# Fitting a minibinder to an acetyltransferase surface

How can a small helical protein cover a surface that mixes oily side chains, positive charges and exposed backbone? Burying hydrocarbon is favorable, but polar groups stripped of water need new partners. That is the problem posed by this helix-and-strand site on L-2,4-diaminobutyric acid acetyltransferase from Oceanobacillus iheyensis.

Target sequence: MAEKLKVDTDEYYFRRPTKEDGGPVWELVREIGNLDLNSSYSYVLWCEVFAESSIVVEHKETQQIVGFISGFMHPEKEDTLFIWQVAVSSTQRGKGLATKMLLQLLEWNESVNFIEATVAPSNKPSNYLFLGLARKIHTNWKISDYFKTDHFPAKDEEHEEELLFRIGPMRKNKNKRMI

Starting binder, 94 residues: MTERERMYVRLQEKLPKFKQVLEEVKTGDASVVEEALDKLLPFAFDEYVQDVFNDAPDAFDALVEVFETGDHEKAIAASELTIKRVKEFIARLQ

Computed backbone of the complex, before any changes:
Amino acid sequence: MAEKLKVDTDEYYFRRPTKEDGGPVWELVREIGNLDLNSSYSYVLWCEVFAESSIVVEHKETQQIVGFISGFMHPEKEDTLFIWQVAVSSTQRGKGLATKMLLQLLEWNESVNFIEATVAPSNKPSNYLFLGLARKIHTNWKISDYFKTDHFPAKDEEHEEELLFRIGPMRKNKNKRMI
Amino acid sequence: MTERERMYVRLQEKLPKFKQVLEEVKTGDASVVEEALDKLLPFAFDEYVQDVFNDAPDAFDALVEVFETGDHEKAIAASELTIKRVKEFIARLQ
Repeated sequence: MAEKLKVDTDEYYFRRPTKEDGGPVWELVREIGNLDLNSSYSYVLWCEVFAESSIVVEHKETQQIVGFISGFMHPEKEDTLFIWQVAVSSTQRGKGLATKMLLQLLEWNESVNFIEATVAPSNKPSNYLFLGLARKIHTNWKISDYFKTDHFPAKDEEHEEELLFRIGPMRKNKNKRMI
Repeated sequence: MTERERMYVRLQEKLPKFKQVLEEVKTGDASVVEEALDKLLPFAFDEYVQDVFNDAPDAFDALVEVFETGDHEKAIAASELTIKRVKEFIARLQ
């Protein structure tokens, strides 16, 4: 397949972000309301610098950004893509966009053998997303302690621990295609 | 205690609670099934339960499909398959 695929469905463009997407992505995250809202600068920077490990979904008719994943290649695990934020507009929920974004990132980044993310135990949608990804790829998963409550500021004692999800191996061979 | 013996003990301790939650899955309506499945999620955080599911991907796949669809008949089948695979795994540890 083409190495620079822009996935084009009837409703959506799946594409790498550009710095121009930073504002729209910030608005998407703010509108969702249950994600950590980082500075607008951080989204502009991320969309520019980490574009190859990140993805946006553009709704064709409205031209709005309705999906976003911020990711980076792990600096010490060369085959590992770390997923930081997964955002899907509430108006597009139930259409499998988060899973499609992850699968598209894997297709674009053939060197990736593992996906990692941290997920709080109470964050059921994210827990189900990554466990579901392991099923869809037909691979193993491992969940382990990672960020503990006391790693966060004492004033934020309500911050939940974050468990490390590690999904893989992706089994990249010619006879097995990842969607 | 060996790793095999620790795994056996841990899984035997969890089996009654696991079966109890799976029976809730079997007897509930769609909303009760969703709540019961949410009670199963913490078991995935246990290192030895993870080993069972990675050894029995058919049970894992079946449970994930129930999470995605809410299908009650599939919930019954997935619950029964999971209990069977846990028991088989435990039996191999002896």

All structures and binding outcomes here are computer predictions, not measurements. Each step mutates the binder and is compared with the best design so far.

## Step 1: D38K and F53Y

What follows from D to K at position 38, together with F to Y at position 53?

Result: Predicted binding is far weaker. Originally, binder D38 forms a salt bridge with target K124, and binder F53 rests against target W141. The variant cannot be placed reliably, so its contacts are unknown. Repulsion between the lysines is plausible, but either mutation could be responsible.

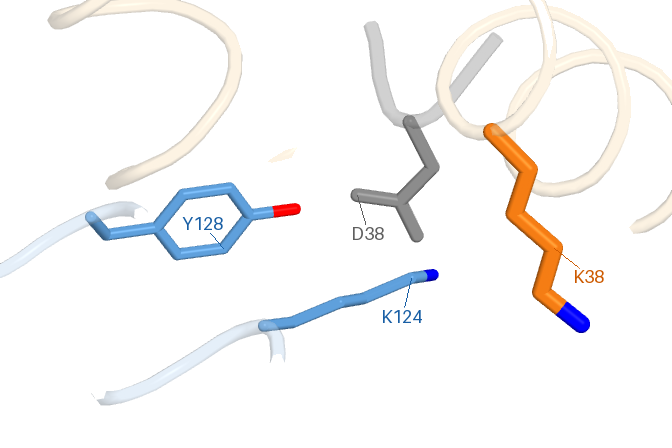
D to K at position 38 beside target K124 and Y128, with the old side chain gray, the new one orange and target residues blue. Dashes in these pictures mark polar contacts in a single prediction; only those that persist from model to model count as bonds in the text.

## Step 2: F53L

How does F to L at position 53, in helix 3, fare?

Result: It comes out far ahead in the prediction and is carried forward. Leucine keeps the contact with target W141, and binder N54 now lies against that tryptophan too. The smaller side chain may let the helix settle more closely.

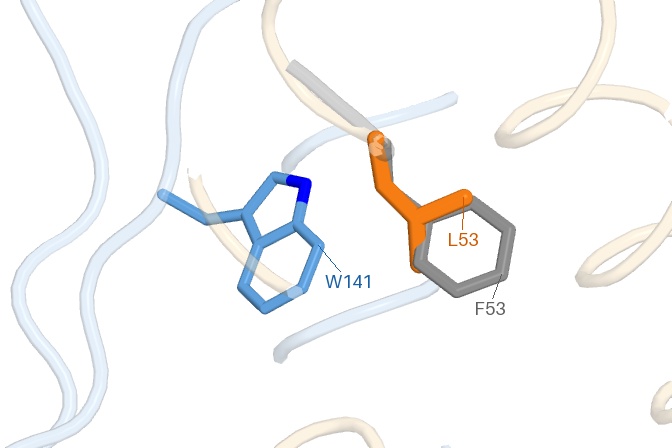
F to L at position 53, with target W141.

## Step 3: F67W

What does F to W at position 67, in helix 4, do?

Result: Predicted binding is about the same, so F67 stays. The larger ring reaches target L131 as well as Y128. Meanwhile, target R135 gains a salt bridge with binder D61 and loses those with E65 and E68. These changes may cancel.

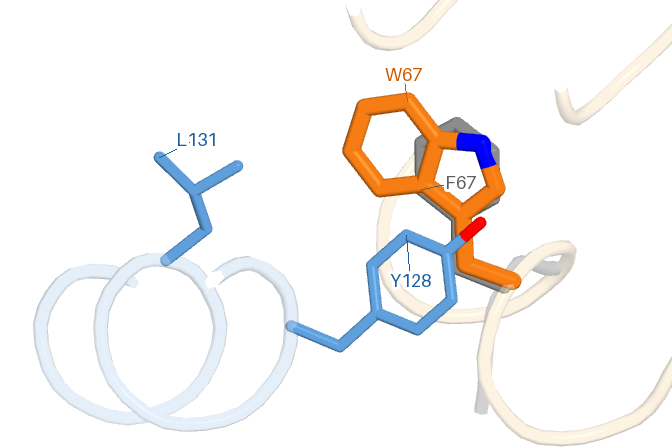
F to W at position 67, with target Y128 and L131.

## Step 4: A44L and F45Y

What if helix 2 takes A to L at position 44 and F to Y at position 45?

Result: Predicted binding is stronger, and both mutations join the best design so far. Where alanine meets only target W141, leucine also reaches L131. Tyrosine keeps the ring's contacts with target P121, I143 and L163 and adds a hydrogen bond to N127. Binder F67 gains target L131, while binder L41 loses Y128. Fuller packing and the hydrogen bond could each help, but their effects are not separated.

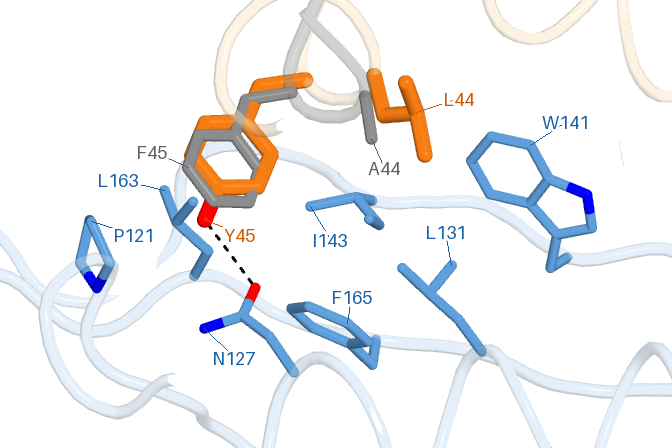
A to L at position 44 and F to Y at position 45, with target residues including N127, L131 and W141.

## Step 5: L41F and L44Y

How does the site respond to L to F at position 41 and L to Y at position 44?

Result: The pair falls far behind in the prediction. Binder position 41 trades target K124 for Y128. Y44 still meets target L131 and W141, but binder F67 loses L131. The added rings may crowd this region.

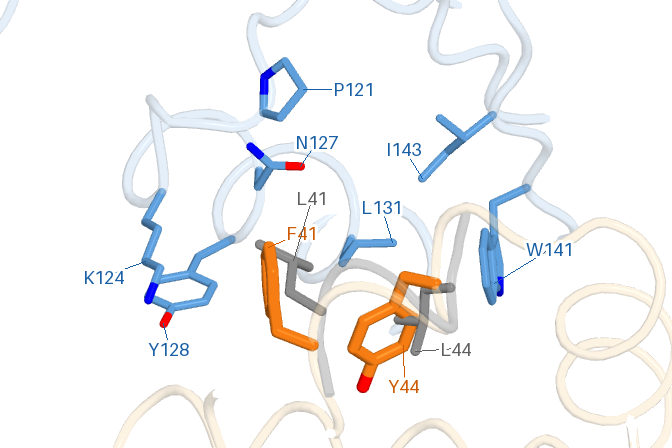
L to F at position 41 and L to Y at position 44, with target residues including Y128, L131 and W141.

## Step 6: D55Y and F89D

What about D to Y at position 55 with F to D at position 89?

Result: Predicted binding is much weaker. Neither original residue touches the target consistently, and Y55 only grazes target I179. Yet binder L44 and F67 lose target L131, and binder N54 loses a hydrogen bond to W141. A charge replacing phenylalanine in helix 5 might disturb the binder's own fold.

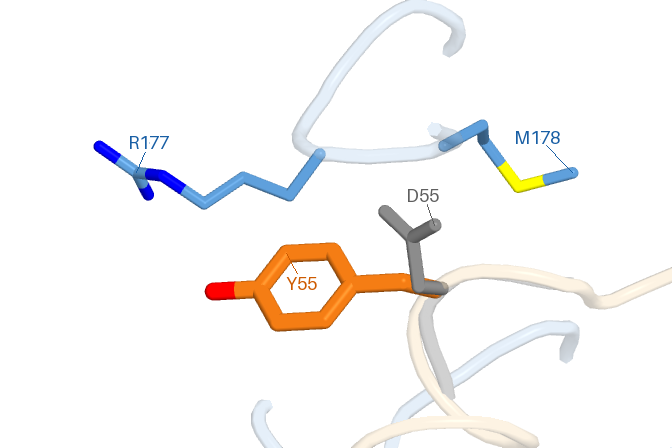
D to Y at position 55, with target R177 and M178.

## Step 7: L44H

What is the effect of L to H at position 44?

Result: Histidine leaves the design far behind in the prediction. It touches target L131 and W141 as leucine does, so the contacts alone do not explain the drop. A flat, polar ring probably suits these hydrophobic neighbors less well than a branched hydrocarbon.

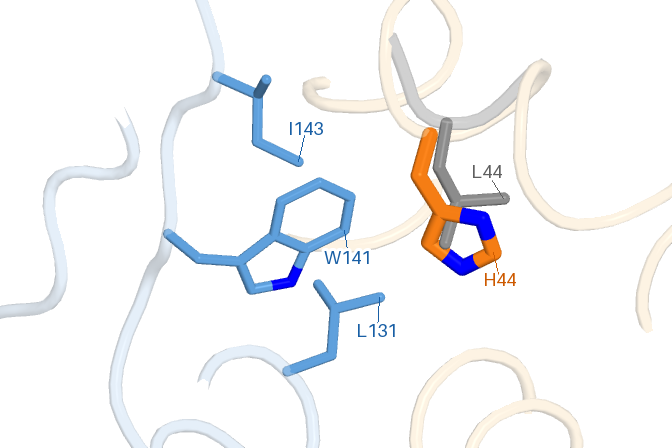
L to H at position 44, with target L131, W141 and I143.

## Step 8: Y45L and D51M

Where do Y to L at position 45 and D to M at position 51 lead?

Result: They give far weaker predicted binding. L45 retains target L163 but gives up P121, I143 and the hydrogen bond to N127. Binder position 51 has no lasting target contact before or after, making the lost tyrosine the likelier cause.

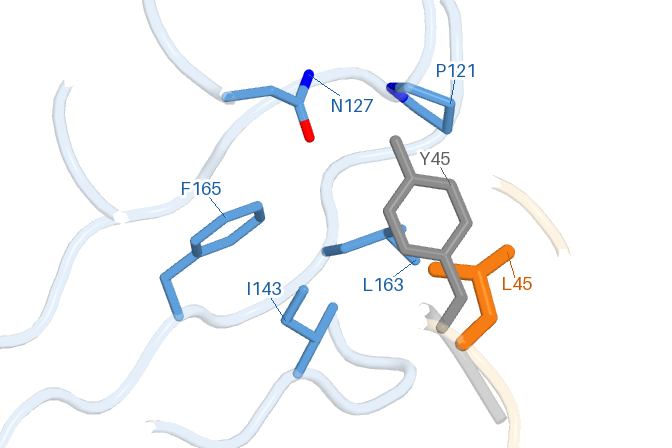
Y to L at position 45, with target P121, N127, I143, L163 and F165.

## Step 9: P16G and D51A

What comes of P to G at position 16, in helix 1, with D to A at position 51?

Result: The prediction is essentially level, and neither mutation is kept. Neither position engages the target steadily in either form. Binder N54 loses a hydrogen bond to target W141 while binder L41 gains Y128, with little apparent net effect.

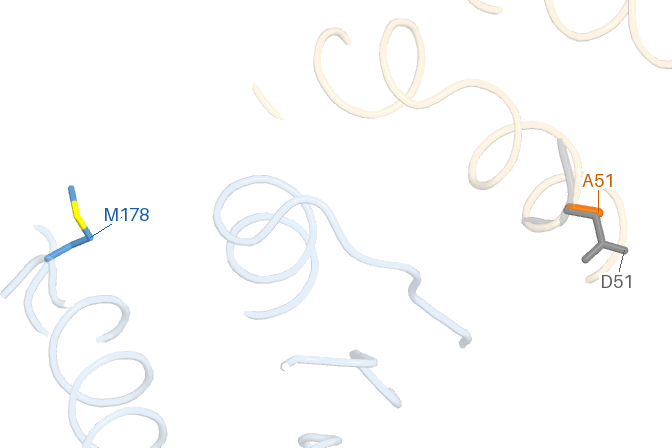
D to A at position 51, with target M178.

## Step 10: Y45R

How does Y to R at position 45 compare?

Result: Predicted binding is weaker. Arginine forms salt bridges with target D145 and E161 and keeps L163, but loses P121, I143 and the hydrogen bond to N127. Charged groups must shed water to pair, so the bridges may not repay the lost ring contacts.

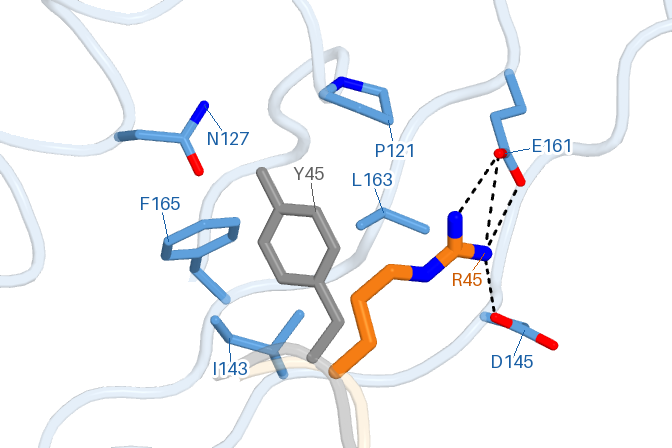
Y to R at position 45, with target residues including D145, E161 and L163.

## Step 11: D55W

What happens with D to W at position 55?

Result: Predicted binding hardly moves, and D55 stays. Like aspartate, tryptophan finds no steady partner on the target. Tolerance of a large ring here suggests that the loss in step 6 comes mainly from position 89.

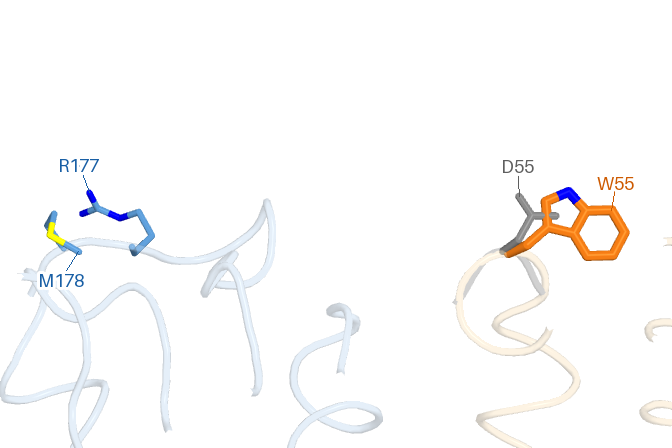
D to W at position 55, with target R177 and M178.

## Step 12: F60L and E65D

What if helix 4 takes F to L at position 60 and E to D at position 65?

Result: This variant comes out behind in the prediction. Binder F60 spans target L131, A134, R135 and W141, whereas leucine reaches only R135 and W141. The shorter acid at position 65 loses its salt bridge to R135. Either loss of reach could matter.

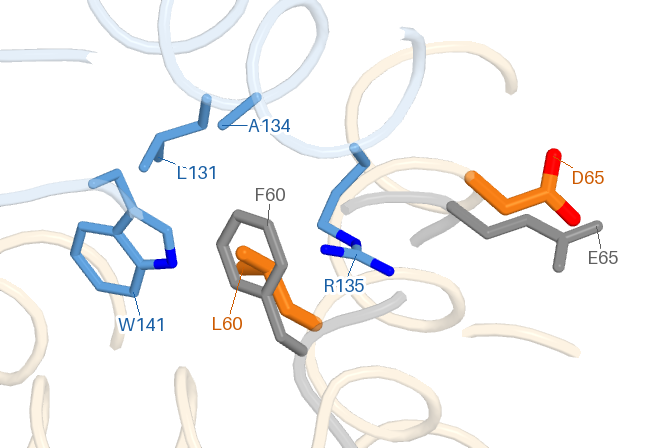
F to L at position 60 and E to D at position 65, with target L131, A134, R135 and W141.

## Step 13: Y45Q and F89W

How do Y to Q at position 45 and F to W at position 89 fare together?

Result: Binding is predicted to be far weaker. Glutamine touches target I143 and L163 but misses P121 and, although polar, makes no hydrogen bond to N127. Binder W89 stays off the interface, though it might alter the binder's internal packing.

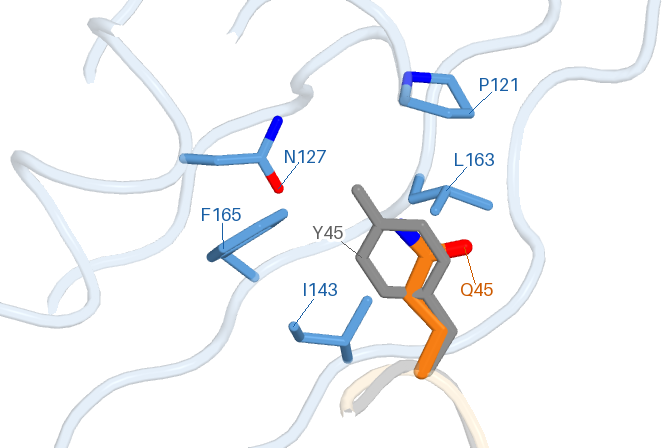
Y to Q at position 45, with target P121, N127, I143, L163 and F165.

## Step 14: D51F and D61W

What do D to F at position 51 and D to W at position 61 bring?

Result: The prediction is roughly a tie, and both aspartates stay. F51 finds no regular target partner. W61 keeps target R135 and adds H138, while binder F67 loses L131 and binder N54 loses a hydrogen bond to W141. Gains and losses may balance.

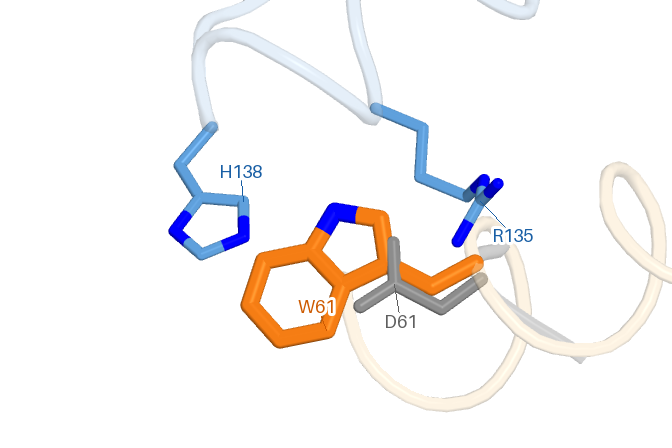
D to W at position 61, with target R135 and H138.

## Step 15: F60L

What does F to L at position 60 do alone?

Result: Predicted binding is weaker. Leucine keeps target L131, R135 and W141 but loses A134, and binder L44 parts from both L131 and W141. The phenyl ring thus appears to support neighboring contacts as well as its own.

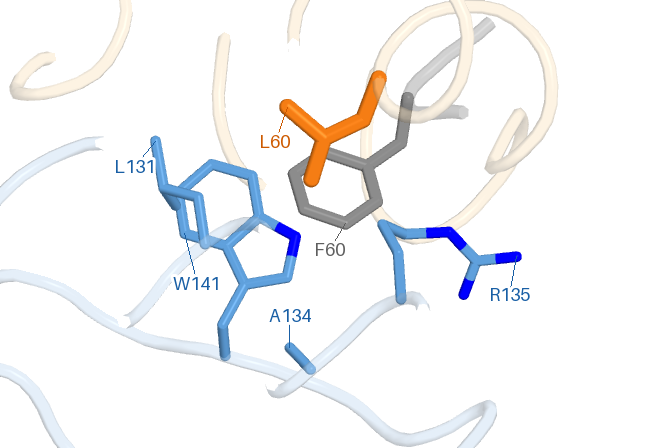
F to L at position 60, with target L131, A134, R135 and W141.

## Step 16: L44W

And L to W at position 44?

Result: The design lands far behind in the prediction. Tryptophan still meets target L131 and W141, but binder V64 and F67 lose L131, and binder N54 loses a hydrogen bond to W141. Its bulk may hold the neighboring helices away from the target.

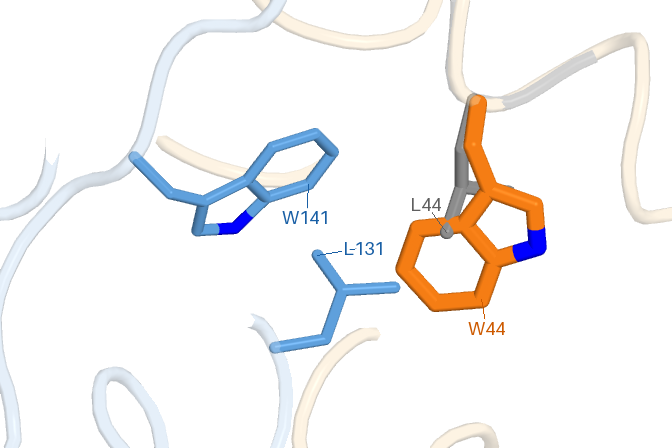
L to W at position 44, with target L131 and W141.

## Step 17: Y45F and F60N

What follows from Y to F at position 45 with F to N at position 60?

Result: Predicted binding is much weaker. F45 preserves the ring contacts but cannot hydrogen-bond to target N127. N60 touches and hydrogen-bonds to target W141, yet abandons L131, A134 and R135. Lost hydrophobic cover probably contributes, although the missing hydroxyl may too.

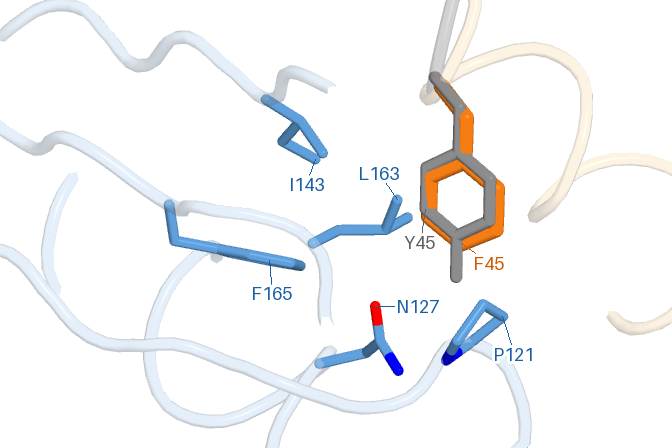
Y to F at position 45, with target P121, N127, I143, L163 and F165.

## The resulting design

The best design overall comes from step 4 and is far ahead of the start in the prediction. It carries A to L at position 44, F to Y at position 45 and F to L at position 53.

Final sequence: MTERERMYVRLQEKLPKFKQVLEEVKTGDASVVEEALDKLLPFLYDEYVQDVLNDAPDAFDALVEVFETGDHEKAIAASELTIKRVKEFIARLQ

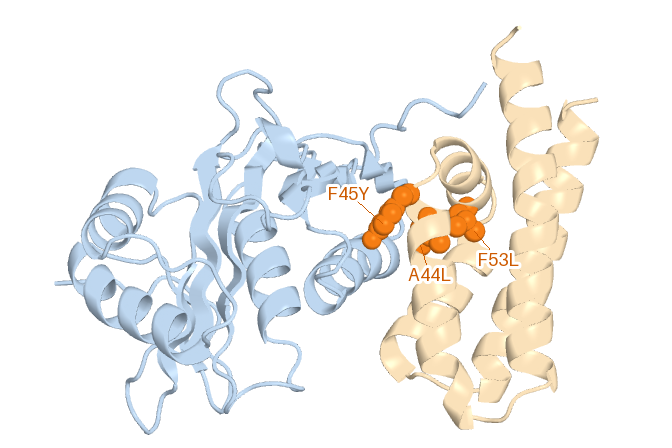
The whole final complex, with the target pale blue, the binder pale orange and side chains that differ from the start as orange spheres.

## What this target wants

The predictions favor well-fitted hydrophobic side chains around target L131 and W141: leucine at binder positions 44 and 53, and phenylalanine at 60, with V64 and F67 alongside. At position 45 they favor tyrosine, which covers target P121, I143 and L163 while hydrogen-bonding to N127.

Polar contacts surround this core, though their individual worth is not isolated. Binder Q50 and N54 hydrogen-bond to the target backbone at I143 and W141. Binder D38 pairs with target K124, and binder E65 and E68 with target R135.

The predictions argue against rings at position 44, and against giving up the rings at 45 or 60. Paired mutations also suggest caution with a positive charge at 38 or an acid at 89. Extra bulk at 51, 55, 61 or 67 brings no predicted gain.